Researcher: The target is the HicB family antitoxin of a toxin-antitoxin system from Eggerthella sinensis.

Target sequence: MNVGNALRYRGYTALVSYDAEGGYLFGNVAGMRDAIYFEGDNASEIVQSFHAAVDDYLAFCEEKGKNPEKPFKGTFNVRVGAELHERAALKAAERNESLNQFVIEALAAAV

Starting nanobody, numbered sequentially: DVQLQASGGGSVQAGGSLRLSCVASQNFTFRFFAGWYRQVPGSQRERVALIQGGVTDYAGSVEGRFTISRDNAKNSIYLQMNNLKPEDSAVYYCRAANRDDYWGQGTQVTVSS

The two are predicted to dock like this:
């Protein structure tokens, strides 16, 4: 689901913020570790800057033979502690589900 | 940690030129985003020139007079400033922004009438 301040382009998403000290808009591509930072002075420029930043990243990856990092790969690691881990596993077993399926359902209900 | 070292500032007469340099302590620091900014005390920091997304972008007040460039082999960016005016007087800062935000220490440019 998208909210009103998110940009999307070629499978990448970014949130835009305002730098009050500098008086400009800026953002980073969400959901990945590679640095894709961009700035703009207004709504039109920030969109153009985002598109150019994504295009440049993809061109760099192609030039270097690197597989571009995909945001939101569908997997992530969390550290939940032993007690919550046990409770989740027991609840999943009670429902005749894997722990993974239980977690998926819990996350889906929360978002 | 990445350090940026800015240099090349100084005093010149109106109409003169200066070339600012900024060197980074690590490779690829300026690869995706680099820029020059300036600030007069008590004023909001002004964006002067950027390289981002493979292109350059300039503040209207300096377009045609200033040129940003990048040399990735030297981990450096430059700002060539021509036809300088008194209103260009400021502290100039170089910047690299990636996973972290890096700023140079600043170099003073003073343009006299």
């Amino acid at each position: 689901m998208n909210v009103g301040n998110a940009l999307r382009y070629r499978g990448y998403t970014a949130l835009v913020s305002y730098d009050a000290e500098g008086g400009y808009l800026f953002g980073n591509v969400a959901g990945m570790r590679d640095a894709i930072y961009f700035e703009g002075d207004n709504a039109s420029e920030i969109v153009q800057s985002f598109h150019a930043a994504v295009d440049d990243y993809l061109a760099f990856c192609e030039e270097k033979g690197k597989n571009p990092e995909k945001p939101f790969k569908g997997t992530f690691n969390v550290r939940v502690g032993a007690e919550l881990h046990e409770r989740a596993a027991l609840k999943a077993a009670e429902r005749n589900e894997s722990l993974n399926q239980f977690v998926i359902e819990a996350l889906a209900a929360a978002v | 940690d990445v350090q940026l070292q800015a240099s090349g500032g100084g005093s010149v007469q109106a109409g003169g030129s200066l070339r600012l340099s900024c060197v980074a302590s690590q490779n690829f620091t300026f690869r995706f985003f680099a820029g020059w900014y300036r600030q007069v005390p008590g004023s909001q920091r002004e964006r002067v020139a950027l390289i981002q997304g493979g292109v350059t972008d300039y503040a209207g007040s300096v377009e045609g007079r200033f040129t940003i460039s990048r040399d990735n082999a030297k981990n450096s960016i430059y700002l060539q400033m021509n036809n300088l005016k008194p209103e260009d007087s400021a502290v100039y800062y170089c910047r690299a922004a990636n996973r972290d935000d890096y700023w140079g220490q600043g170099t003073q440019v003073t343009v006299s009438s």

Modeller: All structures and binding effects here are computed predictions, not measurements.

Researcher: The first trial combines R31T, N98T and R99Q in the binder. What happens?

Modeller: The set is predicted to be damaging, and the binder has no reliable placement. Originally, R31 in CDR1 forms a salt bridge with target D56 and rests on F60. In CDR3, N98 grazes target N28 and A35, while R99 lies against target R33. Losing the salt bridge may matter, but the mutations cannot be judged separately.

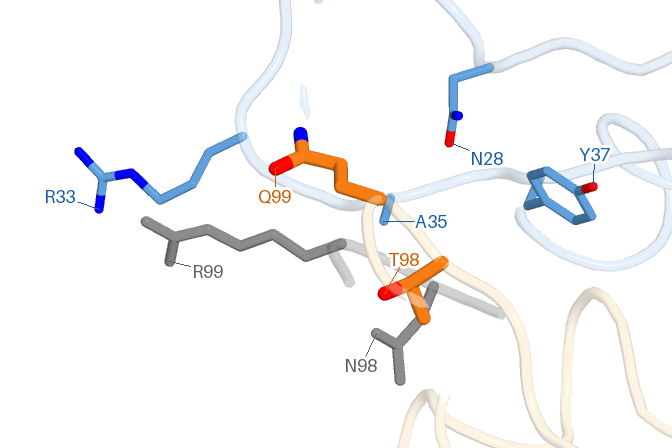
R99Q and N98T near target N28, R33, A35 and Y37, with old side chains gray, new ones orange and target residues blue. In every panel, a dashed line is a polar contact in that particular model; a bond that most other predictions lack is treated as absent in the text.

Researcher: What about F33N alone, in CDR1?

Modeller: It too is predicted to be damaging. F33 lies against target Y37 and strand residue E39, and with asparagine no clear arrangement emerges. A small amide probably cannot replace the ring's broad surface.

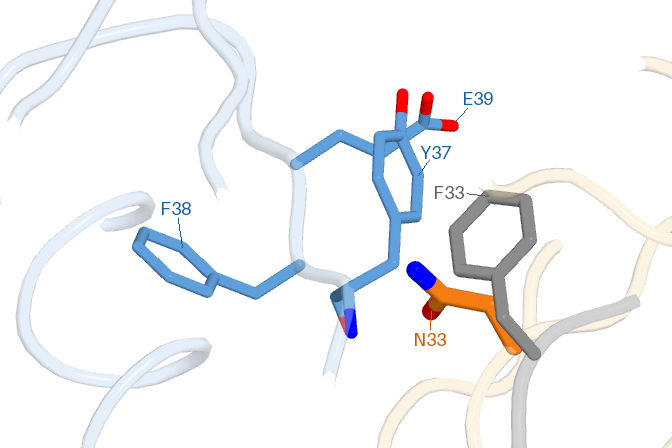
F33N beside target Y37, F38 and E39.

Researcher: And Q52N and D57F in CDR2, with A97V in CDR3?

Modeller: Predicted to be advantageous, these become the running best. Q52 hydrogen-bonds to target S49 and the E39 backbone, whereas N52 nestles against target F38 and S49. D57 puts a negative charge near target E45; F57 instead lies along E45 and Q48. V97 keeps alanine's contact with target Y37. Elsewhere, binder V55 reaches target A52, while binder R95 lets go of target Y37. Replacing repulsion with packing plausibly helps, though no mutation is isolated.

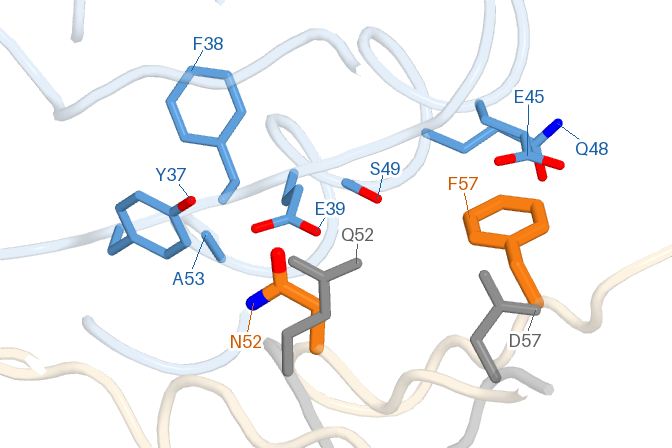
Q52N and D57F with target F38, E39, E45, Q48 and S49.

Researcher: How do R31E, F32I and N52P fare on that background?

Modeller: They are predicted to be severely damaging, leaving the complex uncertain. R31 pairs with target D56 and E63, which glutamate would probably repel. Isoleucine removes the ring resting on target Y57, and proline may distort the loop beside target F38 and S49. Any of these could contribute.

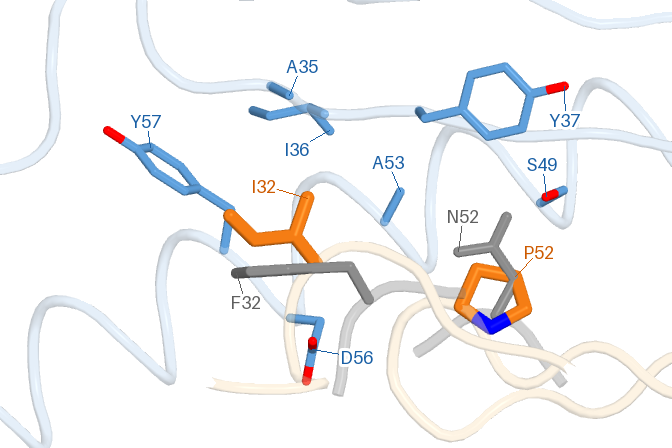
F32I and N52P near target I36, S49, D56 and Y57.

Researcher: What comes of F32Y, G53K and R99K?

Modeller: The prediction is strongly damaging, with no dependable binding arrangement. Beforehand, F32 touches target Y57, G53 skims target A52 and D56, and R99 only brushes target R33 and A35. Lysine may not fit where glycine sits, but this trial cannot single it out.

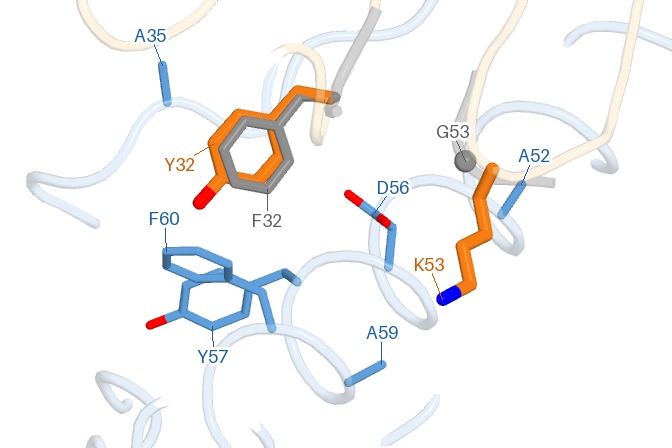
F32Y and G53K near target A52, D56, Y57 and F60.

Researcher: And G54D, in CDR2?

Modeller: That is predicted to be advantageous and is carried forward. Glycine lightly touches target A52, while aspartate has no lasting partner. Binder N52 gains a hydrogen bond to the backbone of target Y37, so the effect may come through loop shape. Direct contacts do not explain it.

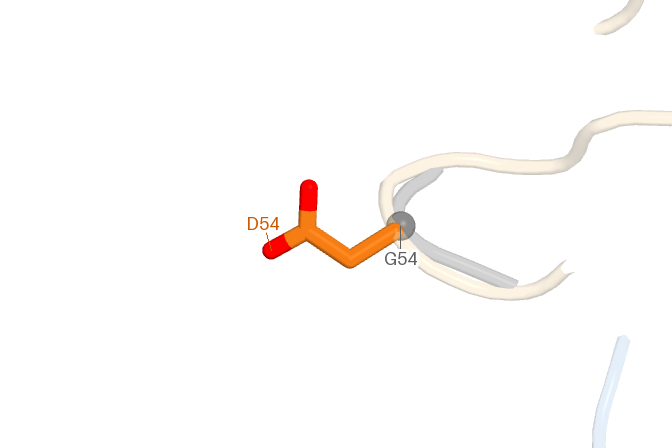
G54D, with no target residue close enough to be drawn.

Researcher: Next door, what does V55F do?

Modeller: It is predicted to be highly damaging. Both side chains contact target A52, but binder N52 shifts from target F38 and S49 to A53, and binder R47 trades packing against target E39 for Y24. The larger ring seems to push the interface out of register.

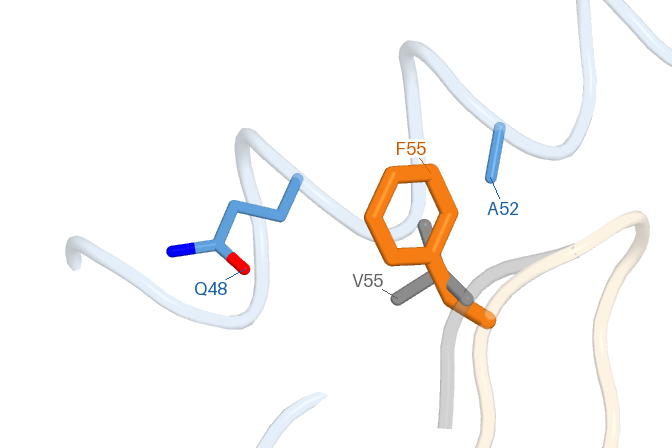
V55F beside target Q48 and A52.

Researcher: How about F33P, F57Y and V97A?

Modeller: Together they are predicted to be very damaging, and the binder cannot be placed with confidence. F33 and V97 both lean on target Y37, so proline and alanine would offer it less surface. Tyrosine adds a hydroxyl to the ring facing target E45 and Q48, with an unknown effect of its own.

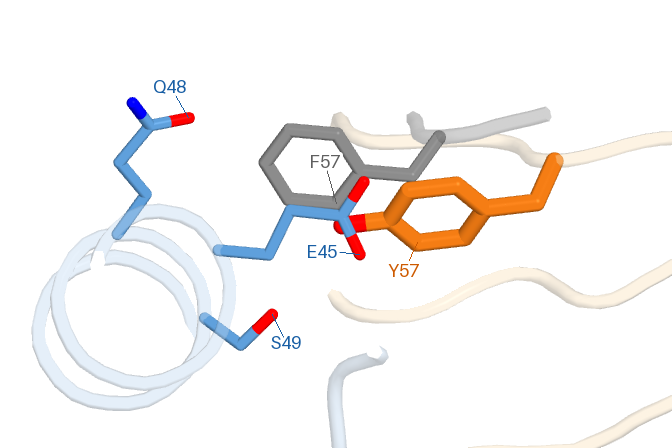
F57Y with target E45, Q48 and S49.

Researcher: What does F33Y give?

Modeller: A change predicted to be advantageous, which joins the running best. The ring still covers target Y37 and E39, and now there is also a hydrogen bond to E39. Tyrosine likely suits this spot because it offers a hydroxyl to an acidic neighbor without sacrificing aromatic packing.

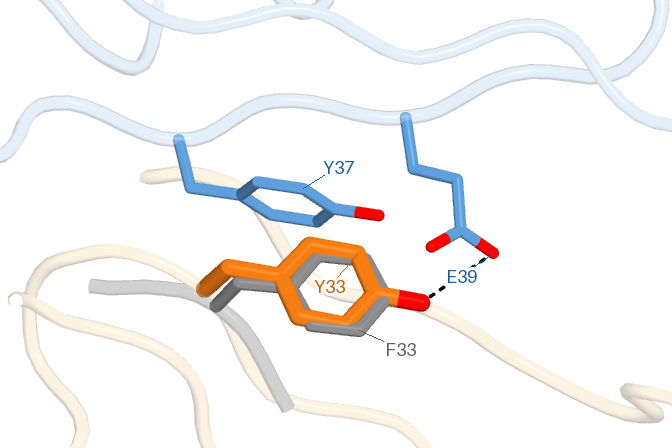
F33Y beside target Y37 and E39.

Researcher: Then T29A, Y33L and L50I?

Modeller: This trial is predicted to be severely damaging and yields no trustworthy complex. T29 has no persistent target contact, and L50 only grazes target E39, G40 and S49. Leucine at 33 lacks both the ring and the hydroxyl, making it the likeliest cause, though unproven.

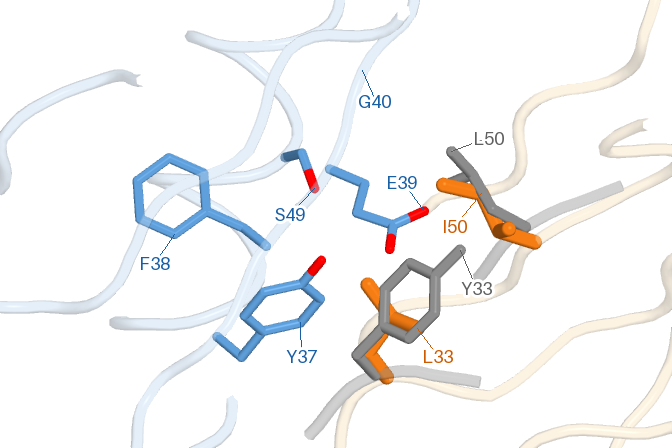
Y33L and L50I near target Y37, E39, G40 and S49.

Researcher: What follows from F32S, L50Y and N52D?

Modeller: They are predicted to be strongly damaging, with the binder's position unresolved. Serine removes the ring against target Y57, and tyrosine adds bulk near target G40. N52 hydrogen-bonds to target S49 and the backbone of Y37 and E39; aspartate has a similar shape but lacks the amide's donor group. All are plausible liabilities.

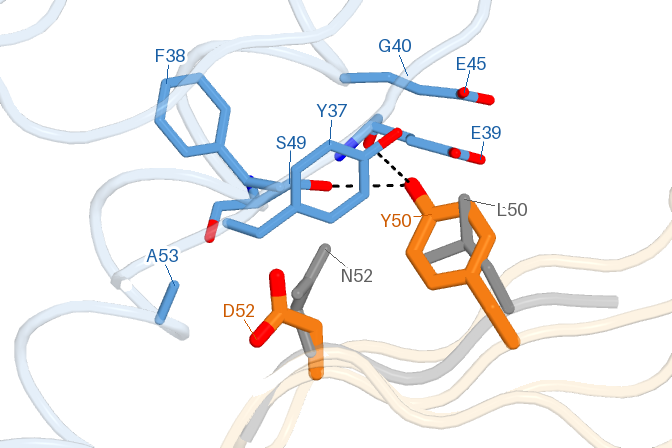
N52D and L50Y among target Y37, F38, E39, G40 and S49.

Researcher: And Y33N by itself?

Modeller: Asparagine is predicted to be highly damaging, and no convincing placement remains. It replaces a residue that covers target Y37 and hydrogen-bonds to E39. Taken with F33N, this suggests that polarity is no substitute for the ring.

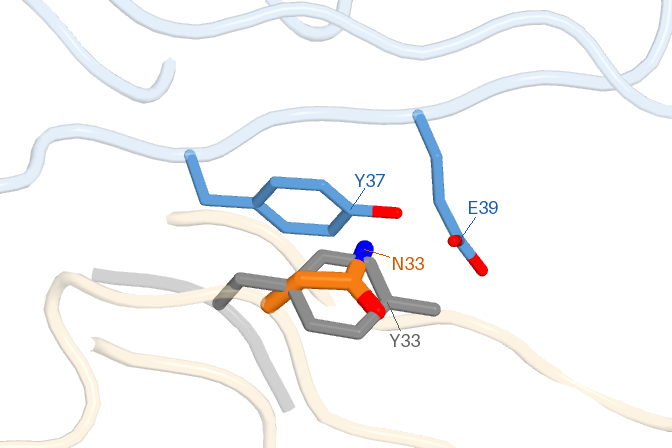
Y33N beside target Y37 and E39.

Researcher: How do R31H, L50M and D54T compare?

Modeller: They are predicted to be damaging. H31 hydrogen-bonds to target D56 and touches I36, A53 and Y57, but lacks arginine's salt bridges to D56 and E63 and its contact with F60. M50, like leucine, scarcely meets the target, and T54 has no steady partner. Binder N52 gives up packing against target F38 and S49 and its E39 backbone bond, moving against A53. The new contacts apparently do not repay those lost.

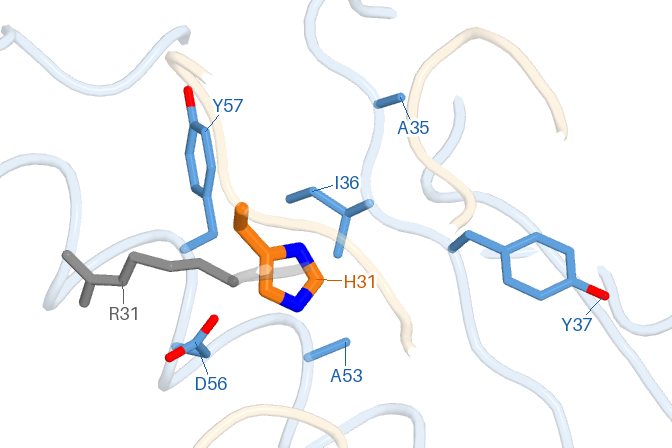
R31H near target I36, A53, D56 and Y57, with the old binder laid onto the new pose.

Researcher: What about R31W, F32L and R95L?

Modeller: The combination is predicted to be very damaging, leaving no well-defined complex. It removes the charges through which R31 pairs with target D56 and E63, and binder R95 with target E39, along with the ring against target Y57. Hydrophobic replacements probably serve these acidic patches poorly.

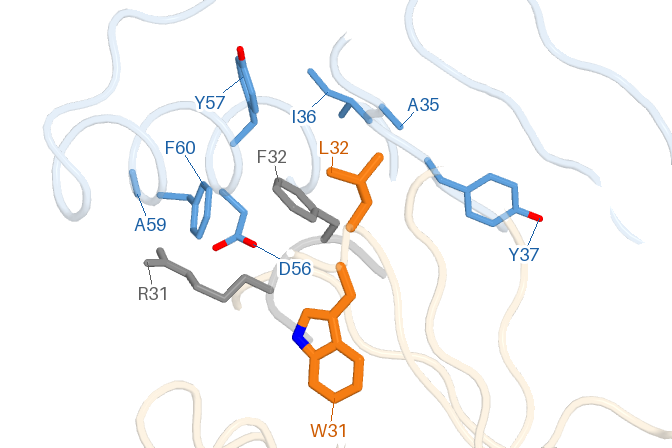
F32L and R31W near target I36, D56, Y57 and F60, with the variant laid onto the earlier design's pose.

Researcher: And F28Y, T56S and R99G?

Modeller: These are predicted to be advantageous, and all enter the running best. F28 in CDR1 has no stable contact, whereas Y28 lies against target helix residues F60 and K64 and hydrogen-bonds to K64. Binder F32 also gains contact with target D56. Binder position 56 stays off the target, and 99 still just brushes target A35. The contacts point toward Y28, without separating it from its companions.

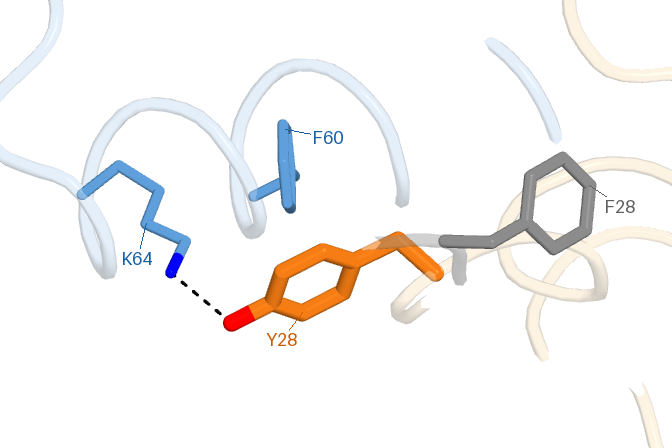
F28Y beside target F60 and K64.

Researcher: What does G53R do?

Modeller: It is predicted to be severely damaging, with no credible placement. Glycine sits at the edge of target A52 and D56. Although arginine could in principle pair with D56, there may be too little room, or the loop may need glycine's flexibility. Either would also fit the trial containing G53K.

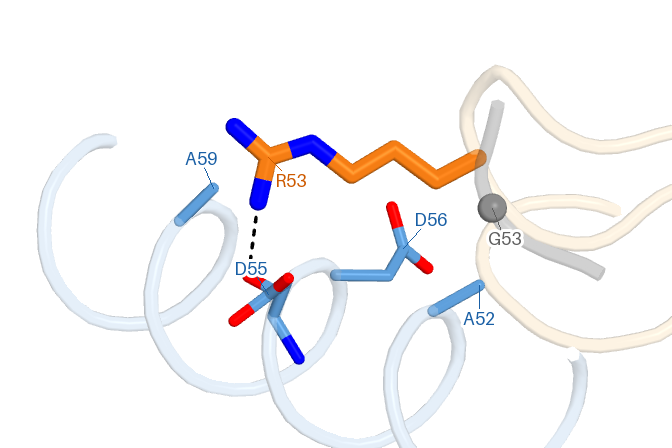
G53R near target A52, D55, D56 and A59.

Researcher: How does F32Y behave alone?

Modeller: It is predicted to be tolerated, with essentially no change, so the running best keeps F32. Both rings contact target I36, D56 and Y57. Tyrosine loses target F60, while binder R70 gains a salt bridge to target D56, perhaps offsetting it. This hints that F32Y was not the main problem when combined with G53K and R99K, although the background differs.

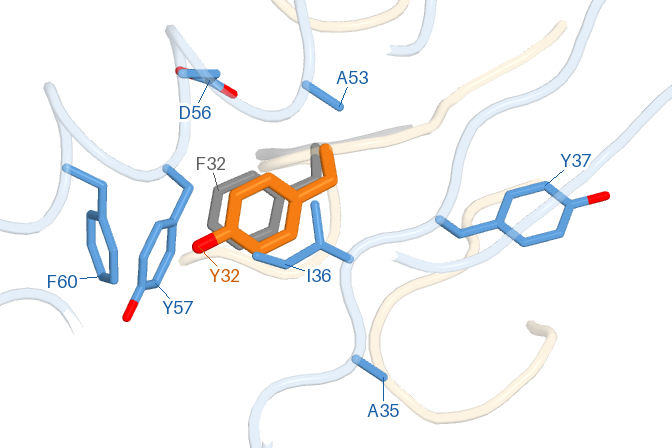
F32Y among target I36, D56, Y57 and F60.

Researcher: And Y33F, N52Q and G99S?

Modeller: The prediction for this set is damaging. F33 keeps its packing but loses the hydrogen bond to target E39. Q52 retains the bond to the target Y37 backbone, exchanges the E39 backbone bond for one to S49, and reaches A52 and A53. S99, like glycine, skims target A35. Binder R47 gains a salt bridge to target E45, but binder Y28 leaves target F60, and binder R31 and F32 lose packing against target D56. The losses seem to outweigh the gains.

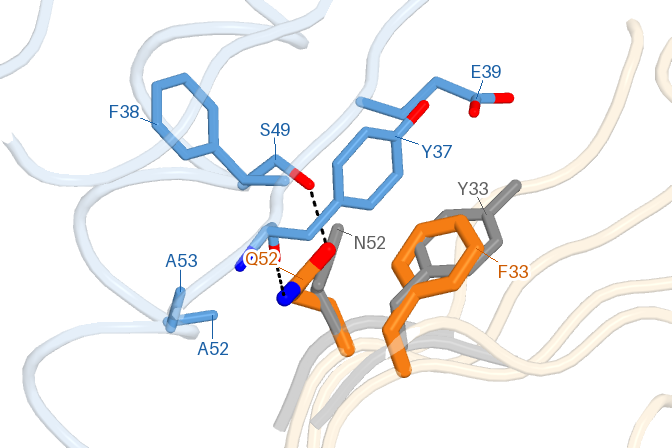
N52Q and Y33F with target Y37, F38, E39, S49, A52 and A53.

Researcher: Which design is best overall?

Modeller: The one carrying F28Y, F33Y, Q52N, G54D, T56S, D57F, A97V and R99G. Its predicted binding is far better than the starting design's, and its interface is modelled with confidence.

Final sequence: DVQLQASGGGSVQAGGSLRLSCVASQNYTFRFYAGWYRQVPGSQRERVALINGDVSFYAGSVEGRFTISRDNAKNSIYLQMNNLKPEDSAVYYCRAVNGDDYWGQGTQVTVSS

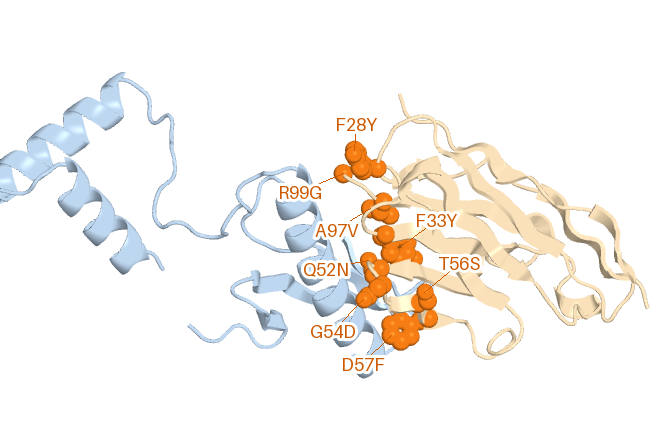
The whole final complex, with the target pale blue, the binder pale orange and side chains that differ from the start as orange spheres.

Researcher: What does this target want from a binder?

Modeller: Around target Y37 to E39, the predictions favor an aromatic ring at binder position 33, preferably tyrosine, and a short amide at 52 to bond with the target backbone. Binder R47, R95 and framework Y37 surround target E39 with positive charge and hydrogen bonding, while binder V97 rests on target Y37.

Along the target helices, they favor binder R31 against acidic D56 and E63, phenylalanine or tyrosine at binder 32 against target Y57, and compact binder V55 against target A52. Binder F57 covers target E45 and Q48, and binder Y28 reaches target F60 and K64, though these, like N52 and V97, are supported only by combined mutations.

The predictions argue against removing the ring at binder 33, replacing G53 with a long basic side chain, or putting a bulky ring at 55. Less certainly, they also discourage giving up the arginines that meet the target's acidic residues, or facing those residues with negative charge.